# Changing a minibinder residue by residue against a Leuconostoc ArpU family regulator

The target, an ArpU family transcriptional regulator from Leuconostoc: MQIVTYDIDKKEVKHFLQQLPKIAIVAHINLANQQLSSRTLSDMPVNSNNRNTTLDMLDRTMEARNVISRVIEALEHMPHDSYKNIIKLRYLYELSYENIGDQLAISSRHVIRLIQDKALKKFALAYGMFD

The starting design, a 66-residue minibinder: SEELDDKEDEFVLRVGKTFKKAIKTSDRAGRAIIREIIEVLAEKFPEYSVGFGFLISLIDEIDKKE

In silico complex, binder last:
């Protein structure tokens, strides 16, 4: 029997999450919108009549929108509010560790530990980052 | 408990990797069966439904190229 150790590359997960603000700009999505949901994203119109829009630019926008939609849906399905909320506060709302700690009534060191030890892994599993 | 939670996480990761490998090594008939299994898992385990959706998208991509 082969001993297999399965682990998440947390650096890659963190790097992906750190790109979300840039992806959201391409997608024309405001990540700070607290009413943002997978449903509202699926209802967003495709603007094929936008001036200066090419097929390549539309394709980039739709790909970025699909990424954001999948991230939001994965977060919605996470059952542990603390891990879900820390990911949202840090990577969608872009709060500092200190402000997250203030909002959650824990130290900034505790916020960093929860992200590094557990929240990144829980998000990766929900999102399907199996590699 | 933390130990039990860690074992669940490892199991989910192993299942995901195993299905991804099976998708890449199966023929179209095998992928159709795998697709149906994944769809049931996504319904029963909504927490992982997005990740399972990635696997379904991989099936679609391979089927389209064949």
């Amino acid at each position: 029997m082969q001993i297999v150790t399965y682990d998440i590359d947390k650096k890659e997960v963190k790097h992906f999450l750190q790109q979300l603000p840039k992806i959201a700009i391409v997608a024309h999505i405001n990540l700070a919108n607290q009413q943002l949901s997978s449903r509202t994203l699926s209802d967003m119109p495709v603007n094929s009549n936008n001036r200066n829009t090419t097929l390549d630019m539309l394709d980039r926008t739709m790909e970025a929108r699909n990424v954001i939609s999948r991230v939001i849906e994965a977060l919605e399905h996470m059952p542990h509010d603390s891990y879900k909320n820390i990911i949202k506060l840090r990577y969608l709302y872009e709060l500092s560790y200190e402000n997250i700690g203030d909002q959650l009534a824990i130290s900034s060191r505790h916020v960093i530990r929860l992200i590094q030890d557990k929240a990144l892994k829980k998000f990766a599993l929900a999102y399907g980052m199996f590699d | 408990s933390e130990e039990l939670d860690d074992k669940e996480d490892e199991f989910v990761l192993r299942v995901g990797k195993t299905f991804k490998k099976a998708i890449k090594t199966s023929d179209r008939a095998g992928r159709a069966i795998i697709r149906e299994i994944i769809e049931v898992l996504a319904e029963k385990f909504p927490e992982y439904s997005v990740g399972f959706g990635f696997l379904i998208s991989l099936i679609d991509e391979i089927d389209k190229k064949e």

The site combined helical stretches of the target with loops near both ends of its chain. Binder helix 1 presented acidic residues to target Lys118 and Lys122, then ran past a largely hydrophobic patch that included target Tyr6, Ile8, Leu125 and Phe130. Binder helix 3 and the loop before it lay against the target's surface from Arg70 to Pro79 and around Ala126.

All structures and outcomes here were computed rather than measured, so read each binding effect as a prediction. Each candidate was built on the current lead, the best design up to that point, and compared with it.

## 1. p.Glu47His

The predicted binding call for p.Glu47His was an improvement on the starting design. In the binder's loop, Glu47 had rested against target Pro79. Histidine kept that contact and added a hydrogen bond to the backbone of target His77. Elsewhere, binder Lys17 gained a hydrogen bond to the target's Phe130 backbone, while binder Asp5 lost its salt bridges. The new bonds or the removal of a negative charge may have helped. This candidate became the current lead.

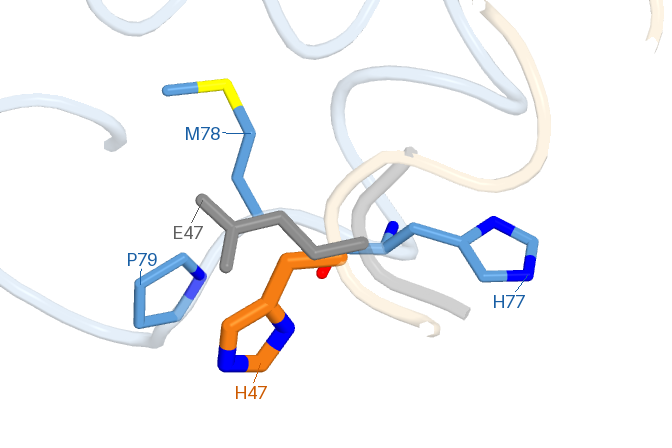
The p.Glu47His change beside target His77, Met78 and Pro79, with the old side chain in gray, the new one in orange and target residues in blue. Throughout, dashed lines are the polar contacts of just the one model drawn; the discussion ignores those that don't recur across predictions.

## 2. p.Gly16Ala

Under p.Gly16Ala, predicted binding was far worse. Gly16, in binder helix 1, had only grazed target Phe130, whereas alanine pressed against it. Alanine usually suits a helix, so a plausible reading is that its methyl group took up room the target's ring needed. Glycine stayed.

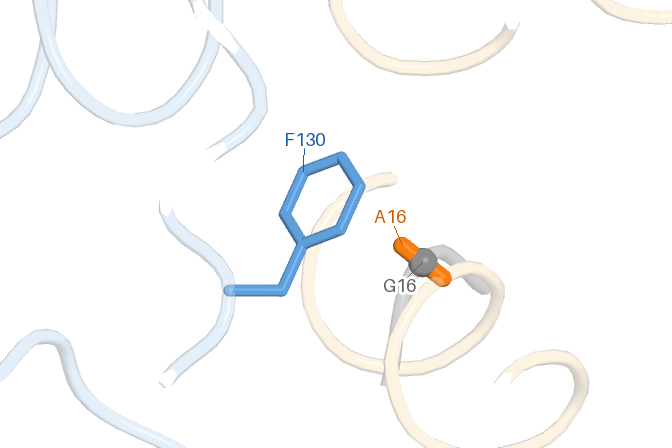
The p.Gly16Ala change next to target Phe130.

## 3. p.Leu13Phe

All told, the p.Leu13Phe variant was predicted to bind about as well as the current lead. From helix 1, both side chains reached target Tyr6, Asp7, Ile8, Leu125 and Phe130. Binder Glu10 picked up contact with target Tyr6, while binder Lys17 lost its hold on target Tyr6 and Phe130. The patch apparently accepted a larger hydrophobic residue without rewarding it, and leucine was kept.

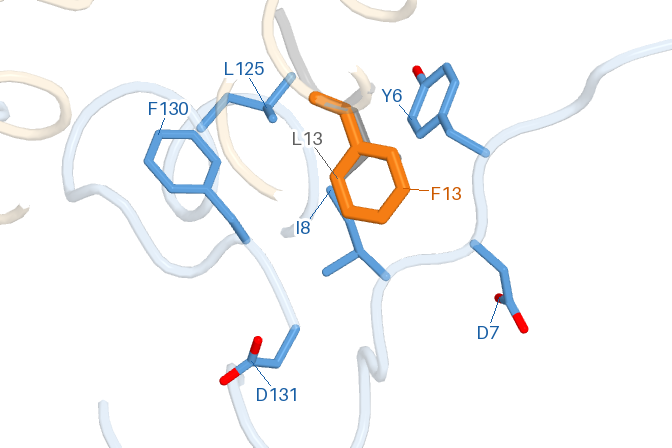
The p.Leu13Phe change among target Tyr6, Asp7, Ile8, Leu125 and Phe130.

## 4. p.Asp5Val

In binder helix 1, p.Asp5Val had a roughly neutral influence on modelled binding. Asp5 had already lost its salt bridges and now only brushed target Lys122, as did valine. Binder Val50 gained contact with target His77, to no evident benefit. Position 5 seemed to contribute little in this lead, and the change was not kept.

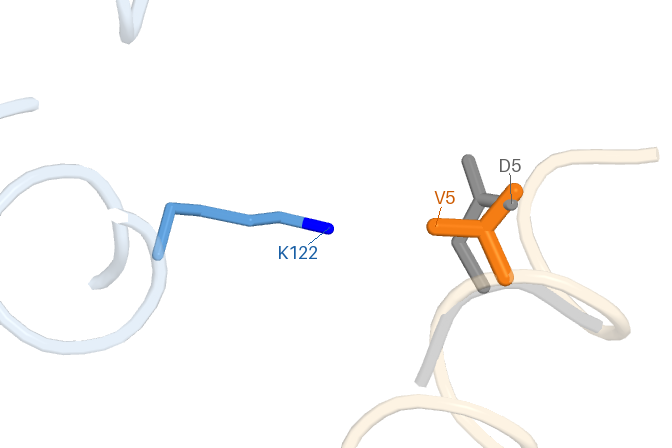
The p.Asp5Val change near target Lys122.

## 5. p.Glu10Asn

For p.Glu10Asn, computed binding improved relative to the current lead. A salt bridge from helix 1 to target Lys121 became a hydrogen bond, and binder Val50 came against target His77. Exposed salt bridges often yield little once the cost of displacing water is paid, so a shorter, neutral partner may have suited this lysine better. Asn10 was carried forward with His47.

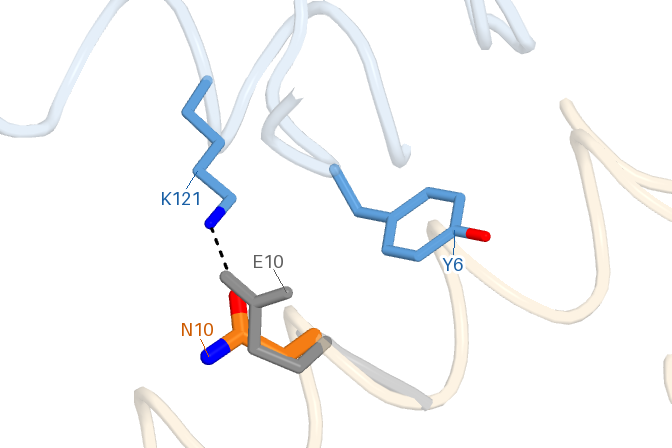
The p.Glu10Asn change with target Tyr6 and Lys121.

## 6. p.His47Glu

With the reversion p.His47Glu, binding was predicted to be worse. Glutamate still met target Pro79 but lacked the hydrogen bond to the target's His77 backbone. Binder Ser49 and Val50 also lost their contacts with that histidine. Together with the first candidate, this suggested that glutamate fitted this part of the site less well. His47 remained.

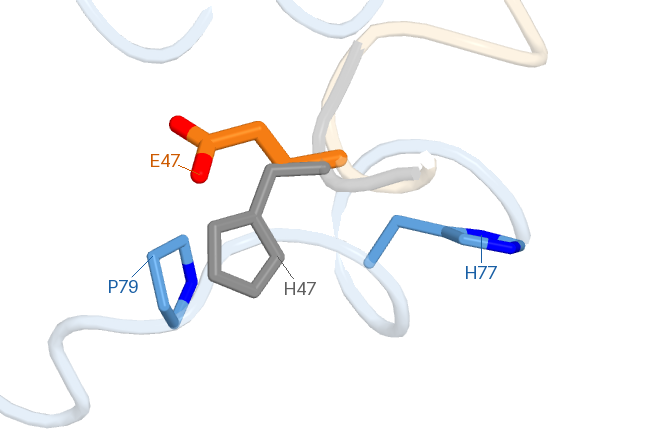
The p.His47Glu change beside target His77 and Pro79.

## 7. p.Leu13Ser

Overall, the p.Leu13Ser variant was expected to bind far more weakly. Leucine had nestled against target Asp7, Ile8, Leu125 and Phe130, while serine merely skimmed target Lys10, Leu125 and Phe130. Binder Lys17 also traded its contacts with target Phe130 for contact with target Asp131. A small polar side chain probably left the hydrophobic patch poorly covered, and the change was dropped.

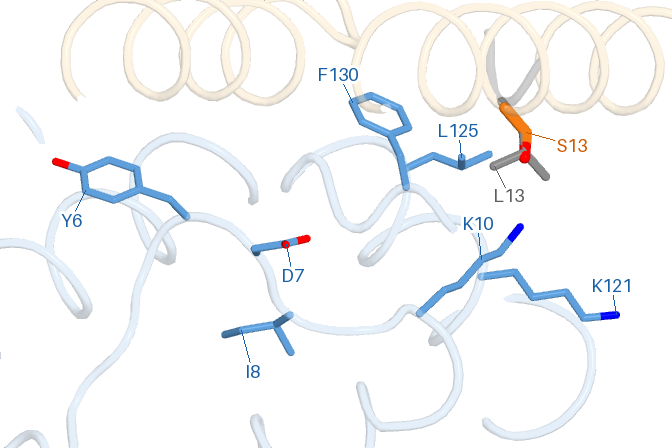
The p.Leu13Ser change amid target Tyr6, Asp7, Ile8, Lys10, Leu125 and Phe130.

## 8. p.Gly51Tyr

Within binder helix 3, p.Gly51Tyr strongly disfavored predicted binding. Gly51 had formed a backbone-to-backbone hydrogen bond with target Ala126. The variant could not be placed reliably on the target, so its contacts were unknown. Such a close approach of two backbones likely left no space for an aromatic ring. The lead kept its glycine.

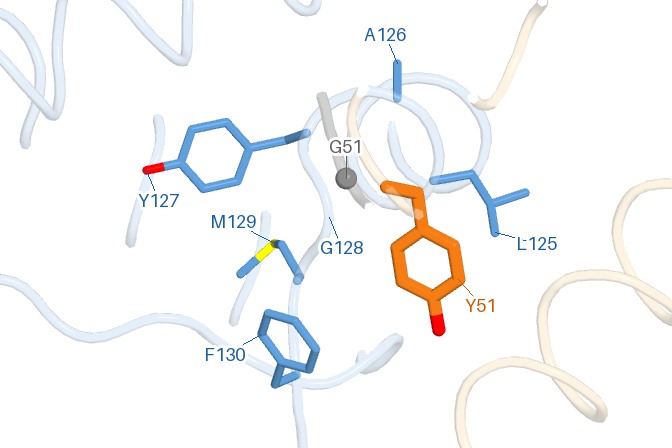
The p.Gly51Tyr change by the target stretch from Leu125 to Phe130.

## 9. p.Phe54Leu

The call on p.Phe54Leu was a large predicted weakening. Phe54, in binder helix 3, had lain against target Arg70. Leucine kept that contact and also reached target Tyr127, while binder Val50 parted from target His77. The contacts alone did not explain so large a drop, although a flat ring may suit arginine's charged group better than a branched aliphatic chain does. Leucine was not adopted.

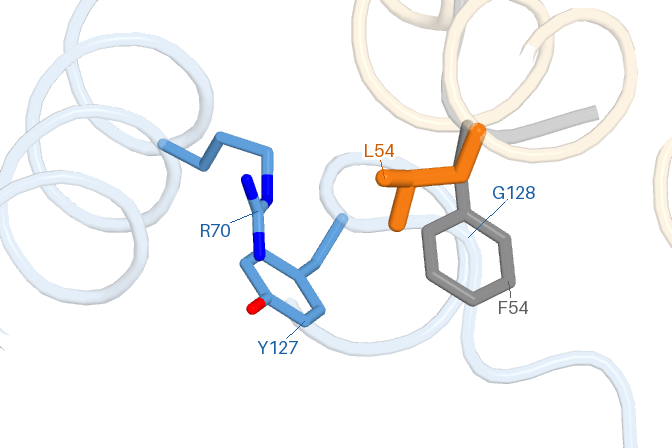
The p.Phe54Leu change with target Arg70, Tyr127 and Gly128.

## 10. p.Ser1Asp

Under p.Ser1Asp, computed binding was much worse. Neither residue made a lasting contact with the target from the binder's N-terminus. The hydrogen bond between binder Lys17 and the target's Phe130 backbone disappeared, but nothing at position 1 itself accounted for the result. Serine stayed.

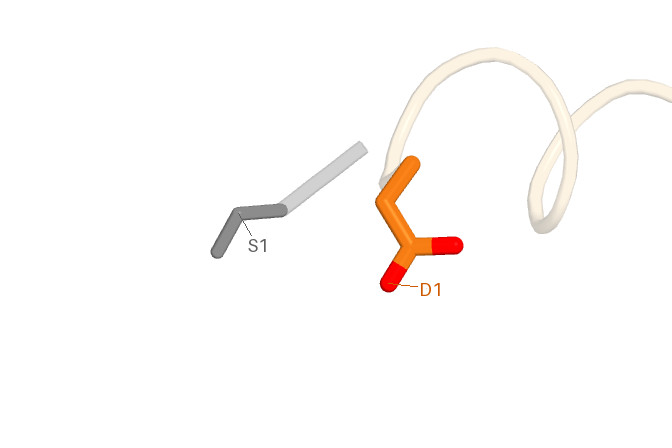
The p.Ser1Asp change, with the old binder laid onto the new pose and no target residue close enough to draw.

## 11. p.Gly16Ala

Made again on the lead that now carried Asn10, the p.Gly16Ala variant was predicted to bind far more weakly. Alanine once more pressed on target Phe130. Binder Lys17 switched its hydrogen bond from the backbone of target Phe130 to that of target Asp7, and binder Lys20 lost its packing against target Asp131. The repeat supported the idea that even a methyl group crowded this spot. Gly16 was retained.

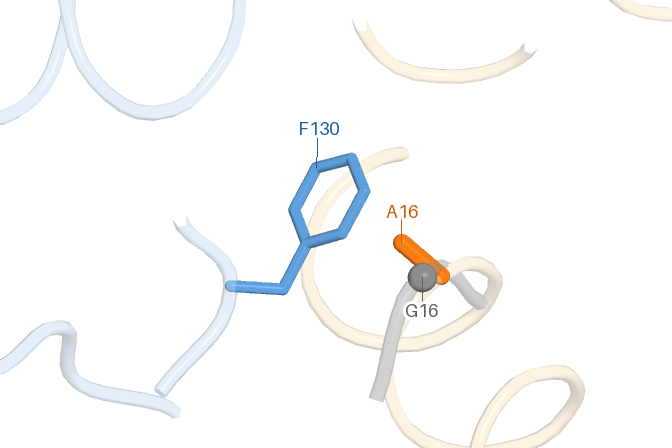
The p.Gly16Ala change alongside target Phe130.

## 12. p.Leu13Pro

Placing p.Leu13Pro in the binding region heavily disfavored modelled binding. Leucine had covered target Asp7, Ile8, Leu125 and Phe130, but no trustworthy arrangement of the complex emerged with proline. Lacking an amide hydrogen, proline may have distorted helix 1 as well as removing leucine's reach. The lead was unchanged.

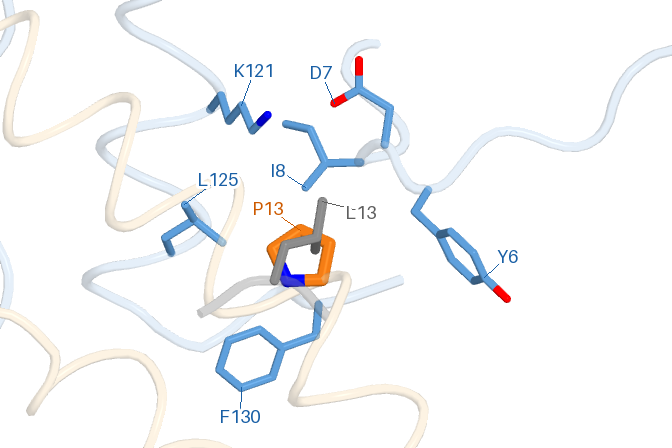
The p.Leu13Pro variant laid onto the earlier design's pose, near target Tyr6, Asp7, Ile8, Leu125 and Phe130.

## 13. p.Asp9Ile

For p.Asp9Ile, predicted binding weakened sharply relative to the current lead. Asp9, in binder helix 1, had formed a salt bridge with target Lys122 and touched target Leu125. Isoleucine instead lay among target Lys118, Lys121 and Lys122 with no charge to offer them. Among other shifts, binder Glu3 came near the like-charged target Asp81, and binder Lys17 lost its bond to the target's Phe130 backbone. Poorer charge matching was a likely cause, and Asp9 stayed.

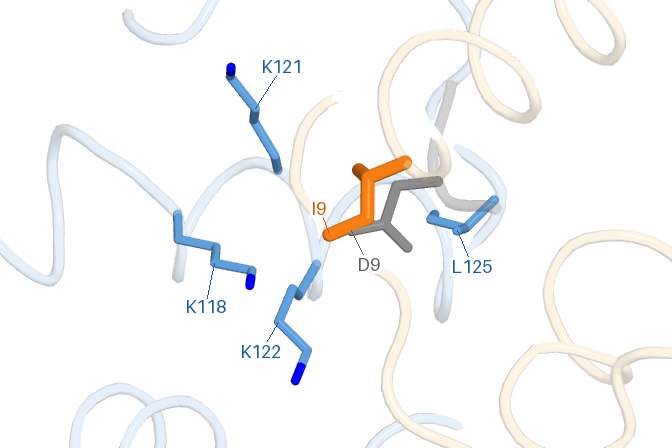
The p.Asp9Ile change among target Lys118, Lys121, Lys122 and Leu125.

## 14. p.Pro46His

With p.Pro46His, expected binding was worse. Proline in the binder's loop had scarcely reached target His77, whereas the new histidine both leaned on it and hydrogen-bonded to it. These added contacts did not explain the decline. Proline's rigidity may have helped shape the loop, and it remained in the lead.

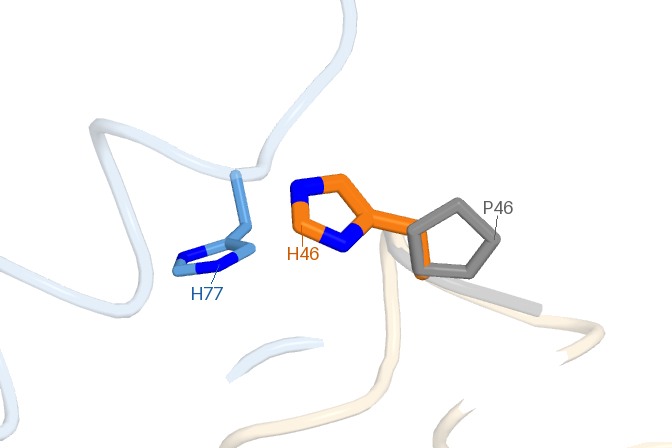
The p.Pro46His change next to target His77.

## 15. p.Phe54Gln

All told, the p.Phe54Gln variant was predicted to bind more strongly. Glutamine preserved the packing against target Arg70 and added hydrogen bonds to that arginine and to the backbone of target Tyr127, although binder Val50 lost contact with target His77. Leucine had reached the same target residues and fared badly, which pointed to the amide's hydrogen bonding as the likely benefit. Gln54 joined Asn10 and His47 in the current lead.

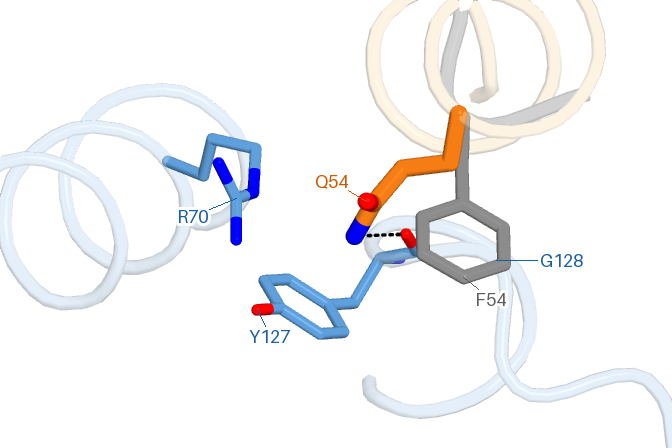
The p.Phe54Gln change with target Arg70, Tyr127 and Gly128.

## 16. p.Tyr48Leu

In the binder's loop, p.Tyr48Leu disfavored computed binding. Tyrosine had sat against target Leu125, which leucine hardly reached. Binder Gln54 also lost its hydrogen bond to target Arg70, and binder Glu2 its salt bridge to target Lys118. New contacts, including salt bridges from binder Asp5, apparently did not make up for these losses and the shorter side chain. Tyr48 was kept.

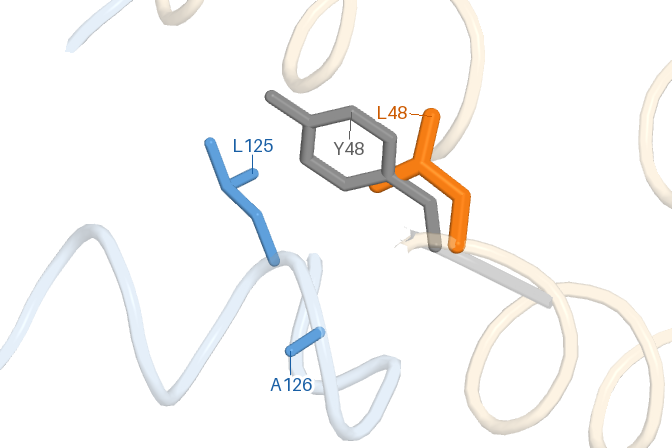
The p.Tyr48Leu change near target Leu125 and Ala126.

## 17. p.Leu13Asn

The prediction for p.Leu13Asn was greatly weakened binding. Asparagine hydrogen-bonded to the backbone of target Tyr6 and still met target Ile8 and Leu125, but no longer covered target Phe130. Binder Lys17 also let go of that ring, and binder Lys20 lost its salt bridge to target Asp131. Since asparagine is close to leucine in size, the patch seemed to need hydrophobic character as well as bulk. Leu13 stayed.

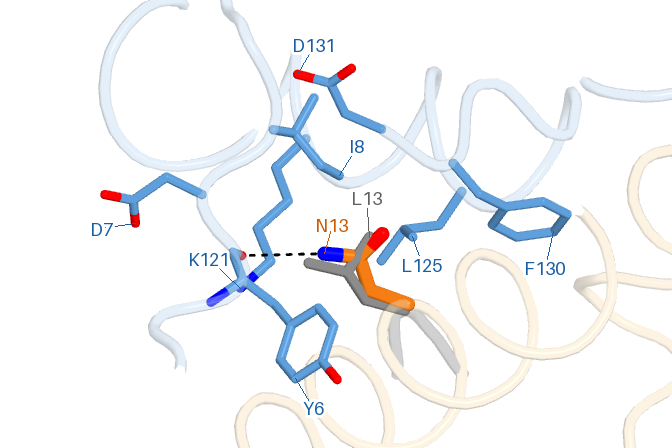
The p.Leu13Asn change among target Tyr6, Asp7, Ile8, Leu125, Phe130 and Asp131.

## 18. p.His47Ser

Under p.His47Ser, predicted binding was essentially unaffected. In this lead, binder His47 rested on target Pro79 but no longer bonded to the target's His77 backbone. Serine restored that bond and gave up the packing, while binder Val50 gained contact with target Tyr127. The even trade suggested that avoiding glutamate mattered more here than having histidine's ring. The change was not carried forward.

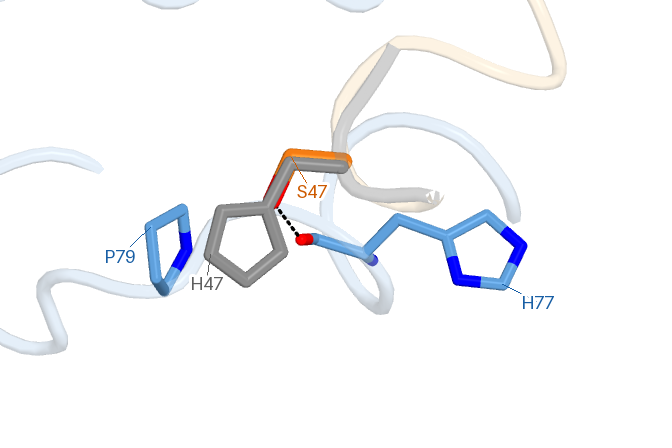
The p.His47Ser change beside target His77 and Pro79.

## The resulting design and what the target wants

The best design overall carried p.Glu10Asn, p.Glu47His and p.Phe54Gln: SEELDDKEDNFVLRVGKTFKKAIKTSDRAGRAIIREIIEVLAEKFPHYSVGFGQLISLIDEIDKKE

It was predicted to bind far better than the starting design, and its interface was modelled with confidence.

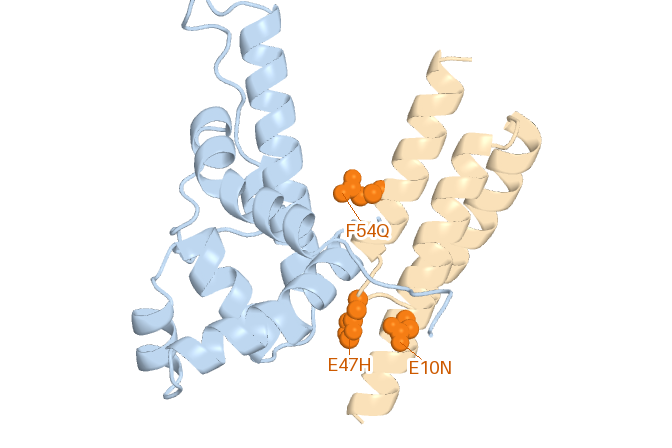
The whole final complex, with the target in pale blue, the binder in pale orange and the side chains from p.Glu10Asn, p.Glu47His and p.Phe54Gln as orange spheres.

On binder helix 1, the predictions favored a sizeable hydrophobic residue at position 13, leucine or phenylalanine, against target Ile8, Leu125 and Phe130. They also favored acidic Asp9 facing target Lys122 and neutral Asn10 facing target Lys121. Binder Glu2 and Asp6 paired with target Lys118, and binder Lys17 and Lys20 held the target's C-terminal end, though these were never varied.

In the binder's loop and helix 3, the predictions favored Pro46, histidine or serine at 47, Tyr48 against target Leu125, and Gln54 hydrogen-bonding to target Arg70 and the Tyr127 backbone. Glycine was preferred at binder positions 16 and 51, where space appeared tight.

The changes to avoid, by these predictions, were polar residues or proline at binder position 13, added bulk at either glycine, isoleucine at 9, glutamate at 47, and leucine at 48 or 54. Aspartate at 1 and histidine at 46 were also disfavored, for reasons the contacts left unclear.